# A minibinder interface on adenylyl-sulfate kinase

The target is adenylyl-sulfate kinase from Streptomyces, an enzyme of sulfate activation, and the sequence shown may represent just one domain. The site spans helical surface and adjoining strands, where nonpolar side chains lie among several arginines. All structures and outcomes here come from computational prediction, and real binding may differ.

Target sequence: MLVRPEQCCCGVTVWLTGSPDAGTSPLAHAVAERLRGAGRRVAVLEAVDVRQTGLTAEVLARNGVIVLVSSTAAPYTDSGEAVRERHGRSGMHFLHVHMTTSTANSDQSEVNGLPYASDLIIRPSTPTTSQPASLLLGLLAEKRFVVGAA

Starting binder, 82 residues: QDEDDDDEDAEALDELFDEVKEEILEEFEKENEDFDTYSTRELFMPLKKIMRDGHLDFSREGLQALLRDFAIRYLKQEEEEQ

Folding the sequences together gives this model.
Amino acid sequence: MLVRPEQCCCGVTVWLTGSPDAGTSPLAHAVAERLRGAGRRVAVLEAVDVRQTGLTAEVLARNGVIVLVSSTAAPYTDSGEAVRERHGRSGMHFLHVHMTTSTANSDQSEVNGLPYASDLIIRPSTPTTSQPASLLLGLLAEKRFVVGAA
Amino acid sequence: QDEDDDDEDAEALDELFDEVKEEILEEFEKENEDFDTYSTRELFMPLKKIMRDGHLDFSREGLQALLRDFAIRYLKQEEEEQ
């Protein structure tokens, strides 16, 4: 089966949200190390300025980089949705991954009444990054952003 | 330690980045009388750091395309704010 380099090297922005204690930054770095070991171009960004970070992420993703953005803004806001919309207009792939310790009935990603559903909700079972990293890497593989053939 | 210090690839990227940056700023200044070189230069600095920290190893042609794309999108963003 032939896999073309451009197809295997498509960029994507992964926007990680969660409370400050949720571990978005450690997760981003753990996944980045795994992806770099697999030969991918990866950047880790901290979302200090959502608008500027979104611009930077979009450009990097357009140029074949997997961009992992760590955000400590617990709610995914209109500013984050504007970044998603801008990616969509540019034809760039965007994934929202939310980390939560909540076991409440109304998880943001699973509650379809909210305007901004997550592509993945991670509920860490331990304080380590092992399980969250496996889940995020699984999502990337499912969506075919991780190279599956050499 | 190897991630940030004494990395020959990071130094090579820094030199290439600066060279291409000045090339792109000069081209846009010639083509766009209203081009804000000062503000665009300020935006390239965070990008340079991100690319260095991530060891993003682009060819000269790849970096030219990336910085041109960045400048174009920055101009579009500024138009929306006006």

The binder meets the site with helix 3, helix 4 and the loop between them. Every substitution is made in the binder, and each variant is compared with the baseline, the best design up to that point.

## The nonpolar patch and its surroundings

With tyrosine in place of Asn32 and leucine in place of Met51, the binder comes out ahead in the prediction, and this variant becomes the baseline. Position 32 stays clear of the target, while Leu51 in helix 3 now grazes target Leu60. Binder Arg73 reaches target Val59, and Asp57 loses its backbone hydrogen bond to target Arg41. These small shifts do not reveal which substitution helps.

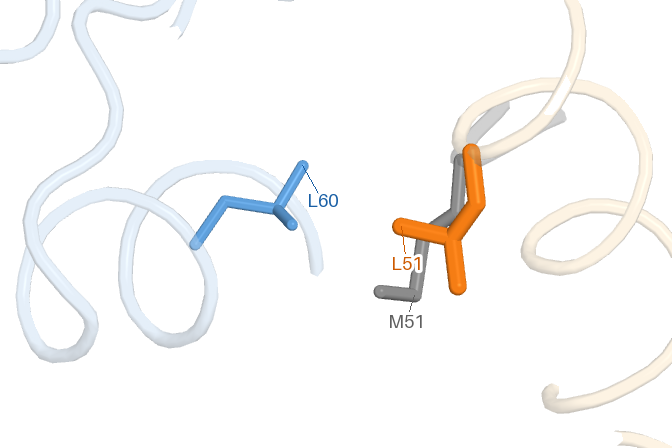
Leucine in place of Met51 near target Leu60, with the old side chain gray, the new one orange and target residues blue, as in all close-ups. These views use one predicted model apiece and draw its polar contacts as dashes; the text follows the consensus of the predictions, so the two can differ.

Glutamate in place of Leu56, together with lysine in place of Glu78, comes out far behind. Leu56, in the loop, lies against target Arg41 and Val65; glutamate forms a salt bridge with the arginine but leaves the valine. Lys78 gives up the salt bridge to target Arg51. Either loss could be responsible, and the new ion pair does not compensate.

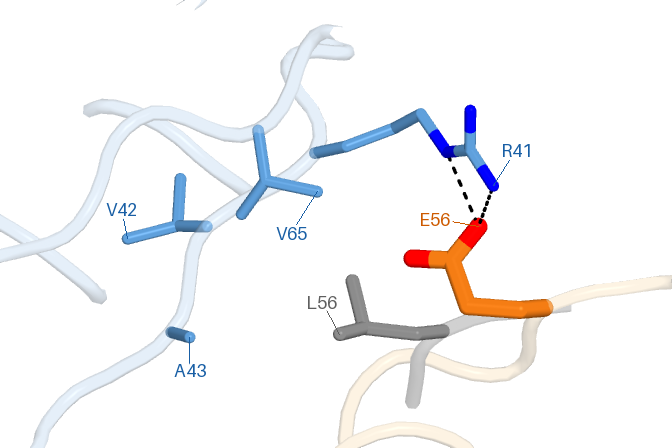
Glutamate in place of Leu56, with target Arg41, Val42, Ala43 and Val65.

A variant with glycine in place of Leu66 and glutamine in place of Glu80 also falls far behind, and the model cannot place it reliably. In the baseline, Leu66 covers target Val59, Leu60 and Asn63, and Glu80 pairs with target Arg86. The variant thus removes both a hydrophobic side chain and a charge, and glycine may also loosen helix 4.

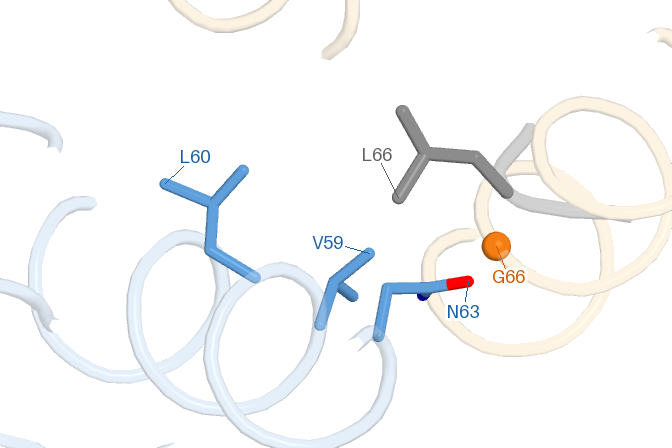
Glycine in place of Leu66, with target Val59, Leu60 and Asn63.

Proline in place of Leu47, arginine in place of Leu66 and tyrosine in place of Phe70 leave the design far behind, with its position on the target uncertain. The original residues together cover target Leu55, Thr56, Val59, Leu60 and Asn63. Proline could distort helix 3, while arginine and the tyrosine hydroxyl bring polarity to a largely nonpolar surface.

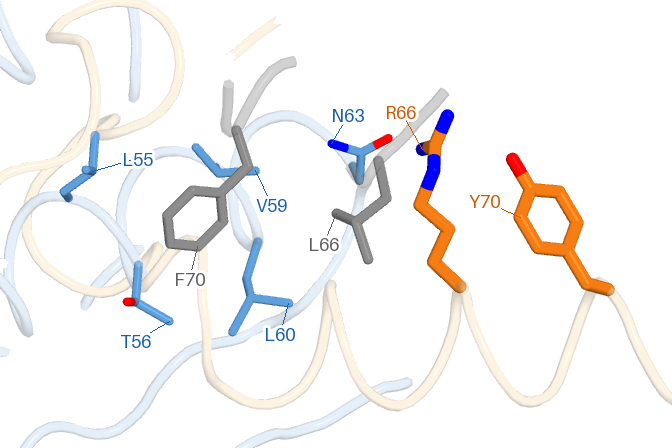
Tyrosine in place of Phe70 and arginine in place of Leu66, laid onto the earlier design's pose, with target Leu55, Thr56, Val59, Leu60 and Asn63.

## Helix 4 and the preceding loop

Glycine in place of Glu80, on its own, comes out behind in the prediction. The salt bridge to target Arg86 disappears, as does the one between binder Glu81 and target Arg51. The acid probably helps hold the end of helix 4 against these arginines, although glycine's flexibility may add to the cost.

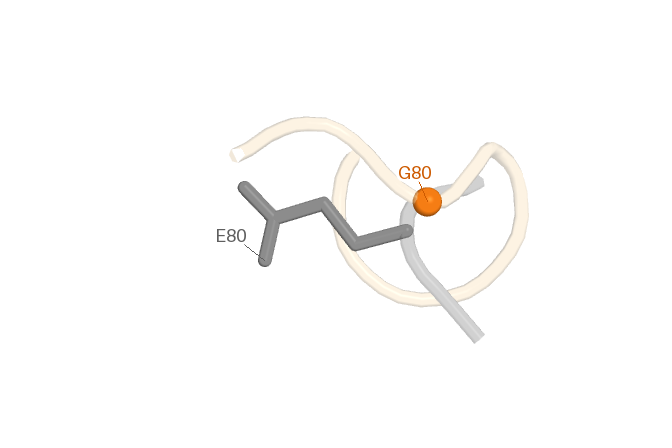
Glycine in place of Glu80, with the old binder laid onto the new pose and no target residue near enough to draw.

Lysine in place of Arg73, methionine in place of Gln77 and aspartate in place of Glu81 come out roughly level, so the baseline stands. Lys73 adds contact with target Leu55 and Glu58 but remains near the like charge of Arg62. Met77 extends from target Arg51 to Leu55 and Arg86. The shorter Asp81 keeps the salt bridge to target Arg51 but no longer rests against it. Gains and losses may be cancelling.

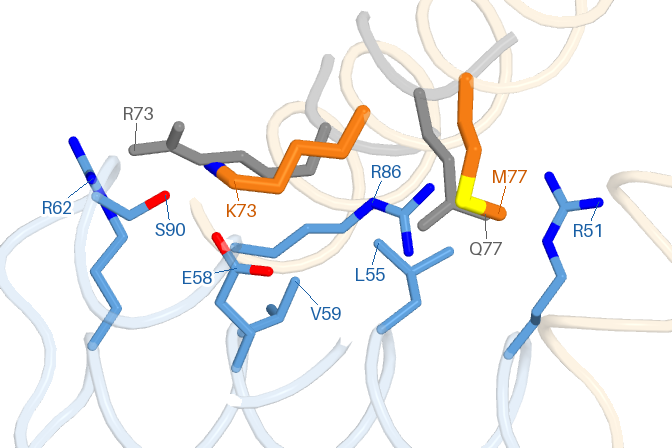
Lysine in place of Arg73 and methionine in place of Gln77, with target Arg51, Leu55, Glu58, Val59, Arg62, Arg86 and Ser90.

Combining tyrosine in place of Phe58, proline in place of Leu66 and phenylalanine in place of Tyr74 puts the binder far behind. No dependable complex emerges. In the baseline, Phe58 meets target Arg41 and Asn63, and Tyr74 meets target Leu55. Proline is a likely culprit, since it interrupts helical hydrogen bonding and removes the leucine over target Val59, but its effect is not isolated.

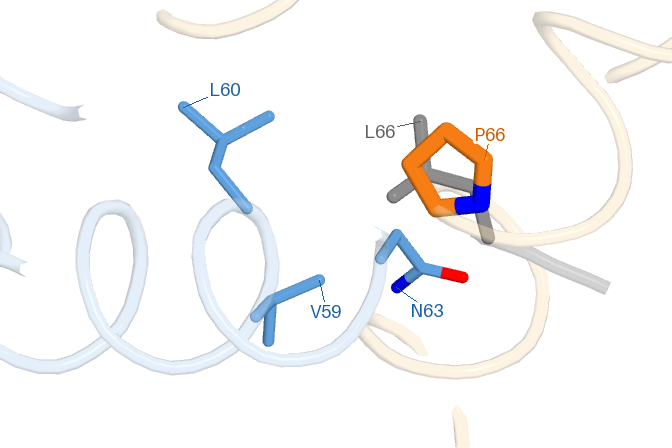
Proline in place of Leu66, with target Val59, Leu60 and Asn63.

Valine in place of Leu56 makes little difference to the prediction and is not retained. The shorter side chain still touches target Arg41 but misses Val65, while binder Asp57 regains its backbone hydrogen bond to that arginine. The valine contact on the target is apparently dispensable when a branched nonpolar residue remains here.

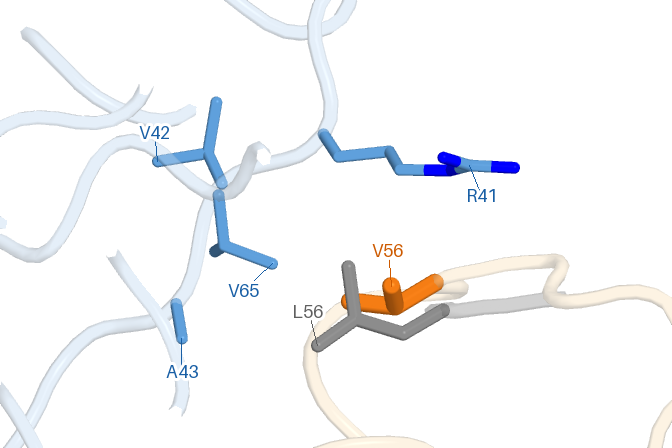
Valine in place of Leu56, with target Arg41, Val42, Ala43 and Val65.

Methionine in place of Gln77, now alone, comes out ahead and enters the baseline. Glutamine touches only target Arg51, whereas methionine also reaches Leu55 and Arg86. Its flexible, nonpolar chain plausibly suits both the leucine and the hydrocarbon stems of the arginines. This suggests that Lys73, Asp81 or both offset its benefit earlier.

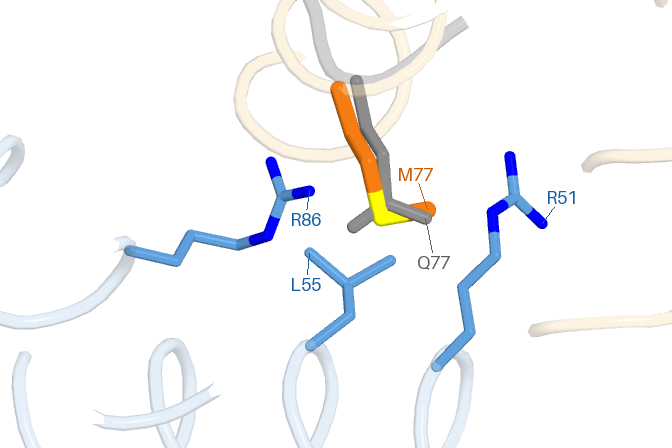
Methionine in place of Gln77, with target Arg51, Leu55 and Arg86.

Arginine in place of Glu80 sets the design behind in the prediction. In this baseline the glutamate bridges to target Arg86 and Arg89. Arginine loses those pairings and puts positive charge beside Arg89, and binder Met77 slips off target Arg86. As with glycine, the result points to a preference for an acid.

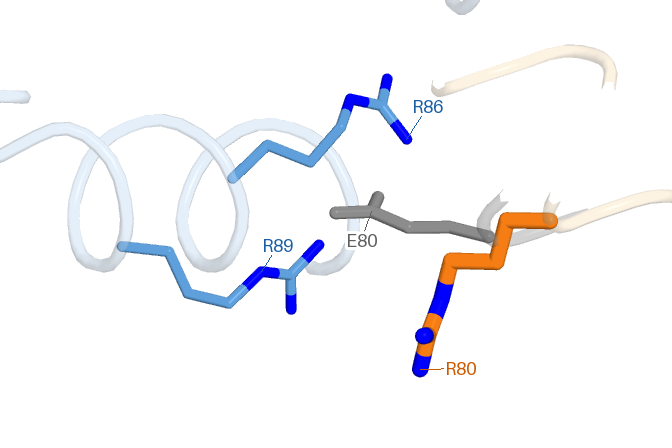
Arginine in place of Glu80, with target Arg86 and Arg89.

## The edges at target Arg41 and Arg62

The variant with alanine in place of Asp6, isoleucine in place of Leu56 and glutamate in place of Asp69 comes out behind. Position 6 has no lasting contact either way. Ile56 adds target Ala43, and Glu69 keeps the salt bridge to target Arg62 while reaching Val59. Binder Met77, however, loses target Leu55 and Arg86, so local gains may come at the expense of fit farther along helix 4.

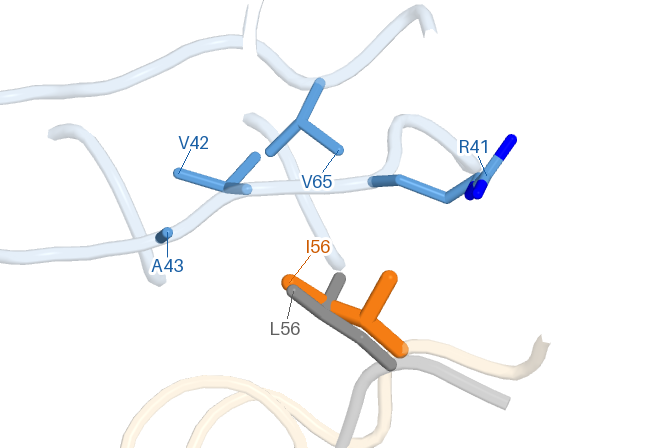
Isoleucine in place of Leu56, with target Arg41, Val42, Ala43 and Val65.

Valine in place of Ile24 and isoleucine in place of Asp57 finish about even with the baseline, which is kept. Position 24, in helix 2, does not engage the target. Asp57 only brushes target Arg41, and Ile57 hydrogen-bonds to it through the backbone, an interaction that needs no acidic side chain.

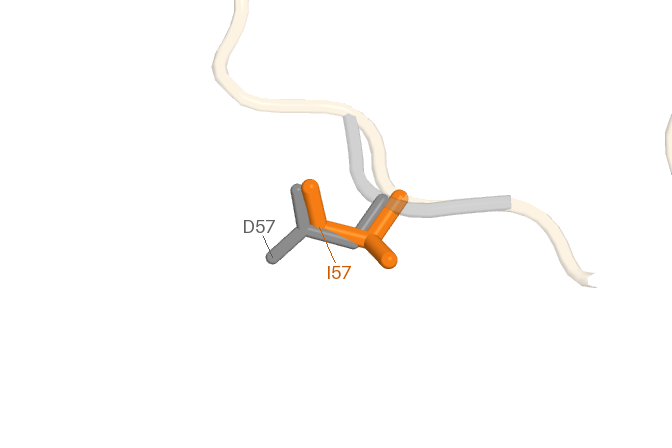
Isoleucine in place of Asp57, with no target residue close enough to show.

With alanine in place of Arg73 and aspartate in place of Glu80, the prediction is essentially unchanged, and neither is adopted. Alanine forfeits the salt bridge to target Glu58 but also removes a positive charge near target Arg62, effects that may balance. Asp80 still pairs with target Arg89, though not Arg86. Binder Asp69 loses its salt bridge to target Arg62 without evident net cost.

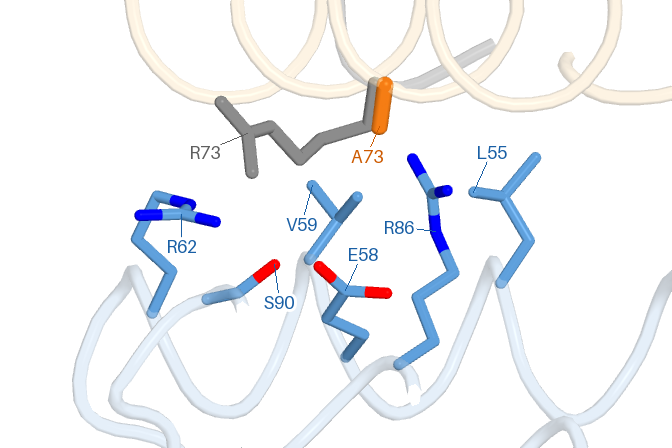
Alanine in place of Arg73, with target Leu55, Glu58, Val59, Arg62, Arg86 and Ser90.

Alanine in place of Leu56, methionine in place of Leu66 and tyrosine in place of Arg73 come out far behind. Ala56 no longer holds target Arg41 or Val65, and Met66 keeps target Asn63 but leaves Val59. Tyr73 lies across target Leu55 and Val59 and hydrogen-bonds to Glu58. The lost leucine contacts may outweigh anything the ring adds.

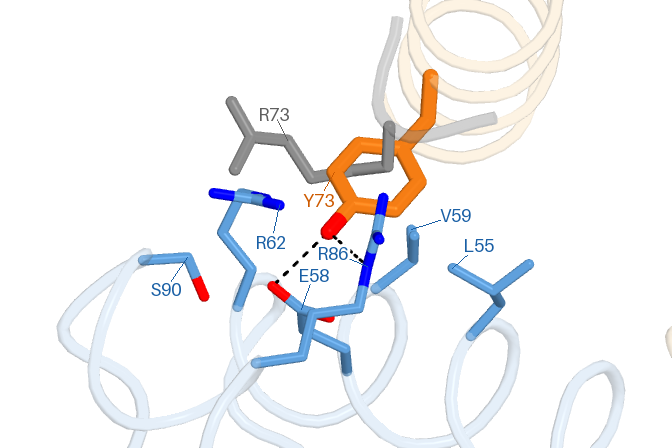
Tyrosine in place of Arg73, with target Leu55, Glu58, Val59, Arg62, Arg86 and Ser90.

When methionine stands in place of Phe58 and aspartate in place of Glu78, the design drops behind. The phenyl ring rests on target Arg41, which methionine only skims, and Asp78 no longer forms a salt bridge with target Arg51. Binder Glu80 also loses its pairing with target Arg86. Both the flat ring and the longer acid may matter.

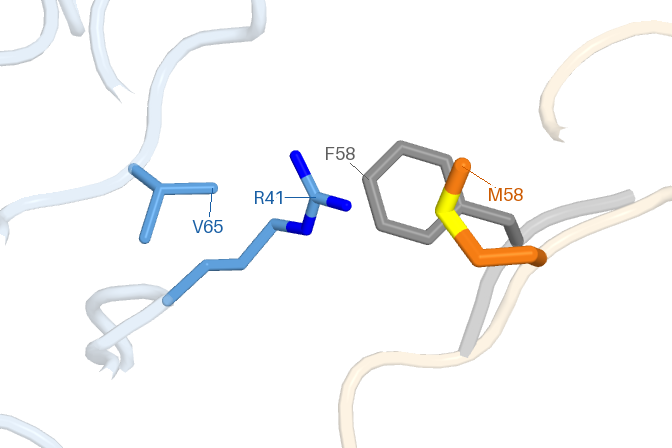
Methionine in place of Phe58, with target Arg41 and Val65.

Isoleucine in place of Leu56, with no other substitution, comes out level and is not carried forward. It keeps target Arg41 and trades Val65 for Val42 and Ala43. The position again tolerates a branched nonpolar residue, so the earlier setback involving Ile56 probably depends on Ala6, Glu69 or the combination.

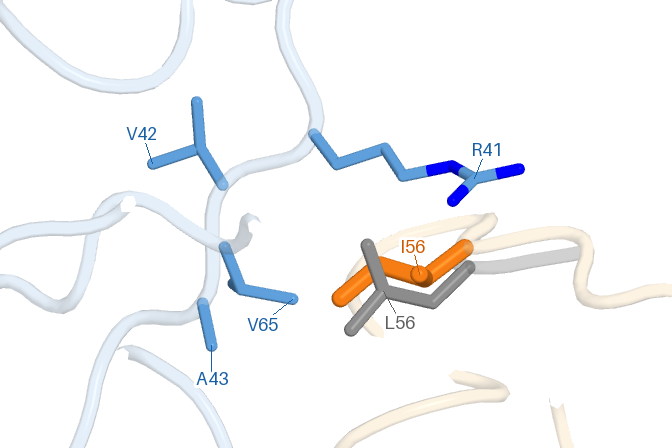
Isoleucine in place of Leu56, shown with target Arg41, Val42, Ala43 and Val65.

Leucine in place of Gly54, phenylalanine in place of Leu56 and glycine in place of Asp69 land far behind in the prediction. Leu54 exchanges a backbone hydrogen bond to target Arg36 for contact with Arg41, Val42 and Val65, Phe56 adds target Asn63, and Gly69 abandons target Arg62. Meanwhile binder Leu47, Phe58 and Leu66 lose target Leu60, Arg41 and Asn63, respectively. The added bulk may displace the binder, and glycine may weaken helix 4.

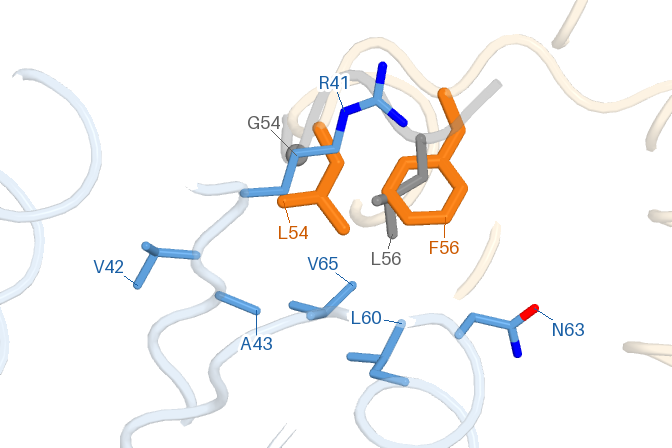
Leucine in place of Gly54 and phenylalanine in place of Leu56, with the old binder laid onto the new pose, beside target Arg41, Val42, Ala43, Leu60, Asn63 and Val65.

## The surface around target Leu55 and Val59

Proline in place of Glu15, lysine in place of Pro46 and leucine in place of Phe70 come out ahead, and all join the baseline. Position 15 stays off the interface, and position 46 only grazes target Gln52 before and after. Leu70 keeps target Leu55 and Val59 but releases Thr56, while binder Arg73 gains a hydrogen bond to target Ser90. The smaller side chain may let helix 4 settle differently, or removing proline may steady helix 3; no single substitution can be credited.

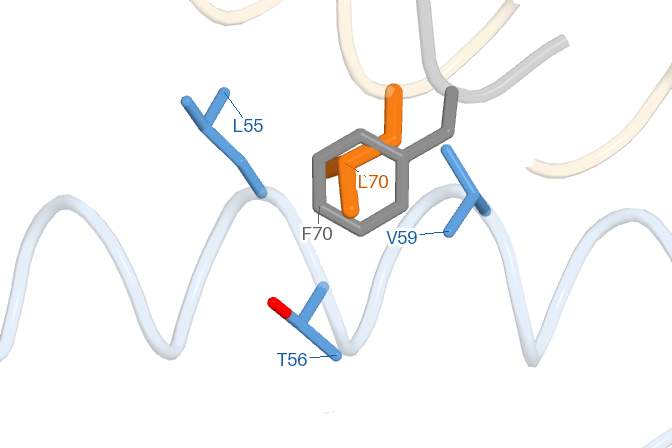
Leucine in place of Phe70, with target Leu55, Thr56 and Val59.

Aspartate in place of Leu51, valine in place of Leu70 and asparagine in place of Arg73 come out far behind, and the predicted arrangement becomes unreliable. Aspartate brings charge to a position beside target Leu60, and valine may be too short to span target Leu55 and Val59. Asparagine removes the arginine that engages target Glu58 and Ser90, although the earlier tolerance of alanine argues against that loss as the sole cause.

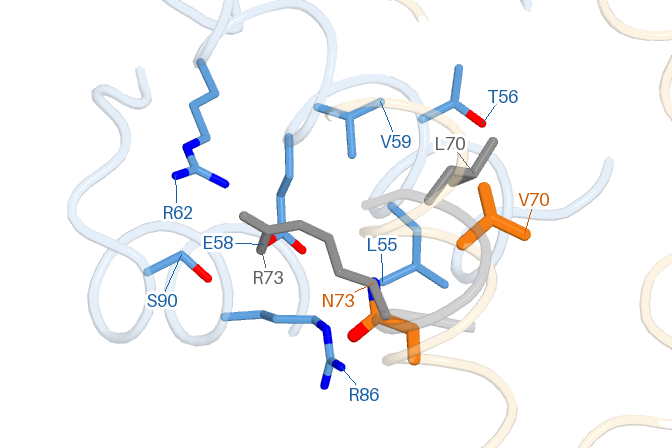
Asparagine in place of Arg73 and valine in place of Leu70, laid onto the earlier design's pose, with target Leu55, Thr56, Glu58, Val59, Arg62, Arg86 and Ser90.

## What the target asks of a binder

The best design overall carries Pro15, Tyr32, Lys46, Leu51, Leu70 and Met77. It comes out far ahead of the starting binder in the prediction, with a confidently modelled interface.

Final binder: QDEDDDDEDAEALDPLFDEVKEEILEEFEKEYEDFDTYSTRELFMKLKKILRDGHLDFSREGLQALLRDLAIRYLKMEEEEQ

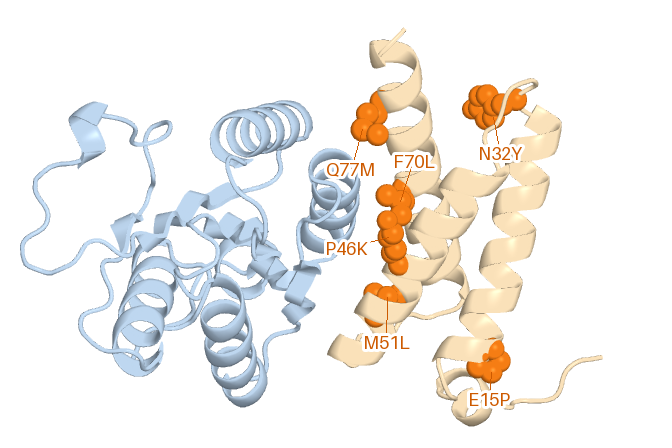
The whole final complex, with the target pale blue, the binder pale orange and side chains that differ from the start as orange spheres.

The predictions favor a nonpolar centre, with binder Leu47, Ile50, Leu66 and Leu70 covering target Leu45, Leu55, Val59 and Leu60, and Tyr74 and Met77 extending that cover toward target Gln52 and Arg51. Methionine at 77 is the only gain isolated to one substitution. Every variant replacing Leu66 falls far behind, though each carries other substitutions too. In the loop, leucine, isoleucine or valine suits position 56, and Phe58 appears worth keeping against target Arg41.

At the rim, the predictions favor acids facing the target's arginines, most clearly at binder position 80, and more tentatively Glu78 and Glu81 near target Arg51 and Asp69 near target Arg62. Positions 57 and 73 allow some variety. They disfavor glycine or arginine at 80 and, judging from combined substitutions, charge on the nonpolar patch, glycine or proline among the central helical contacts, and extra bulk around positions 54 and 56.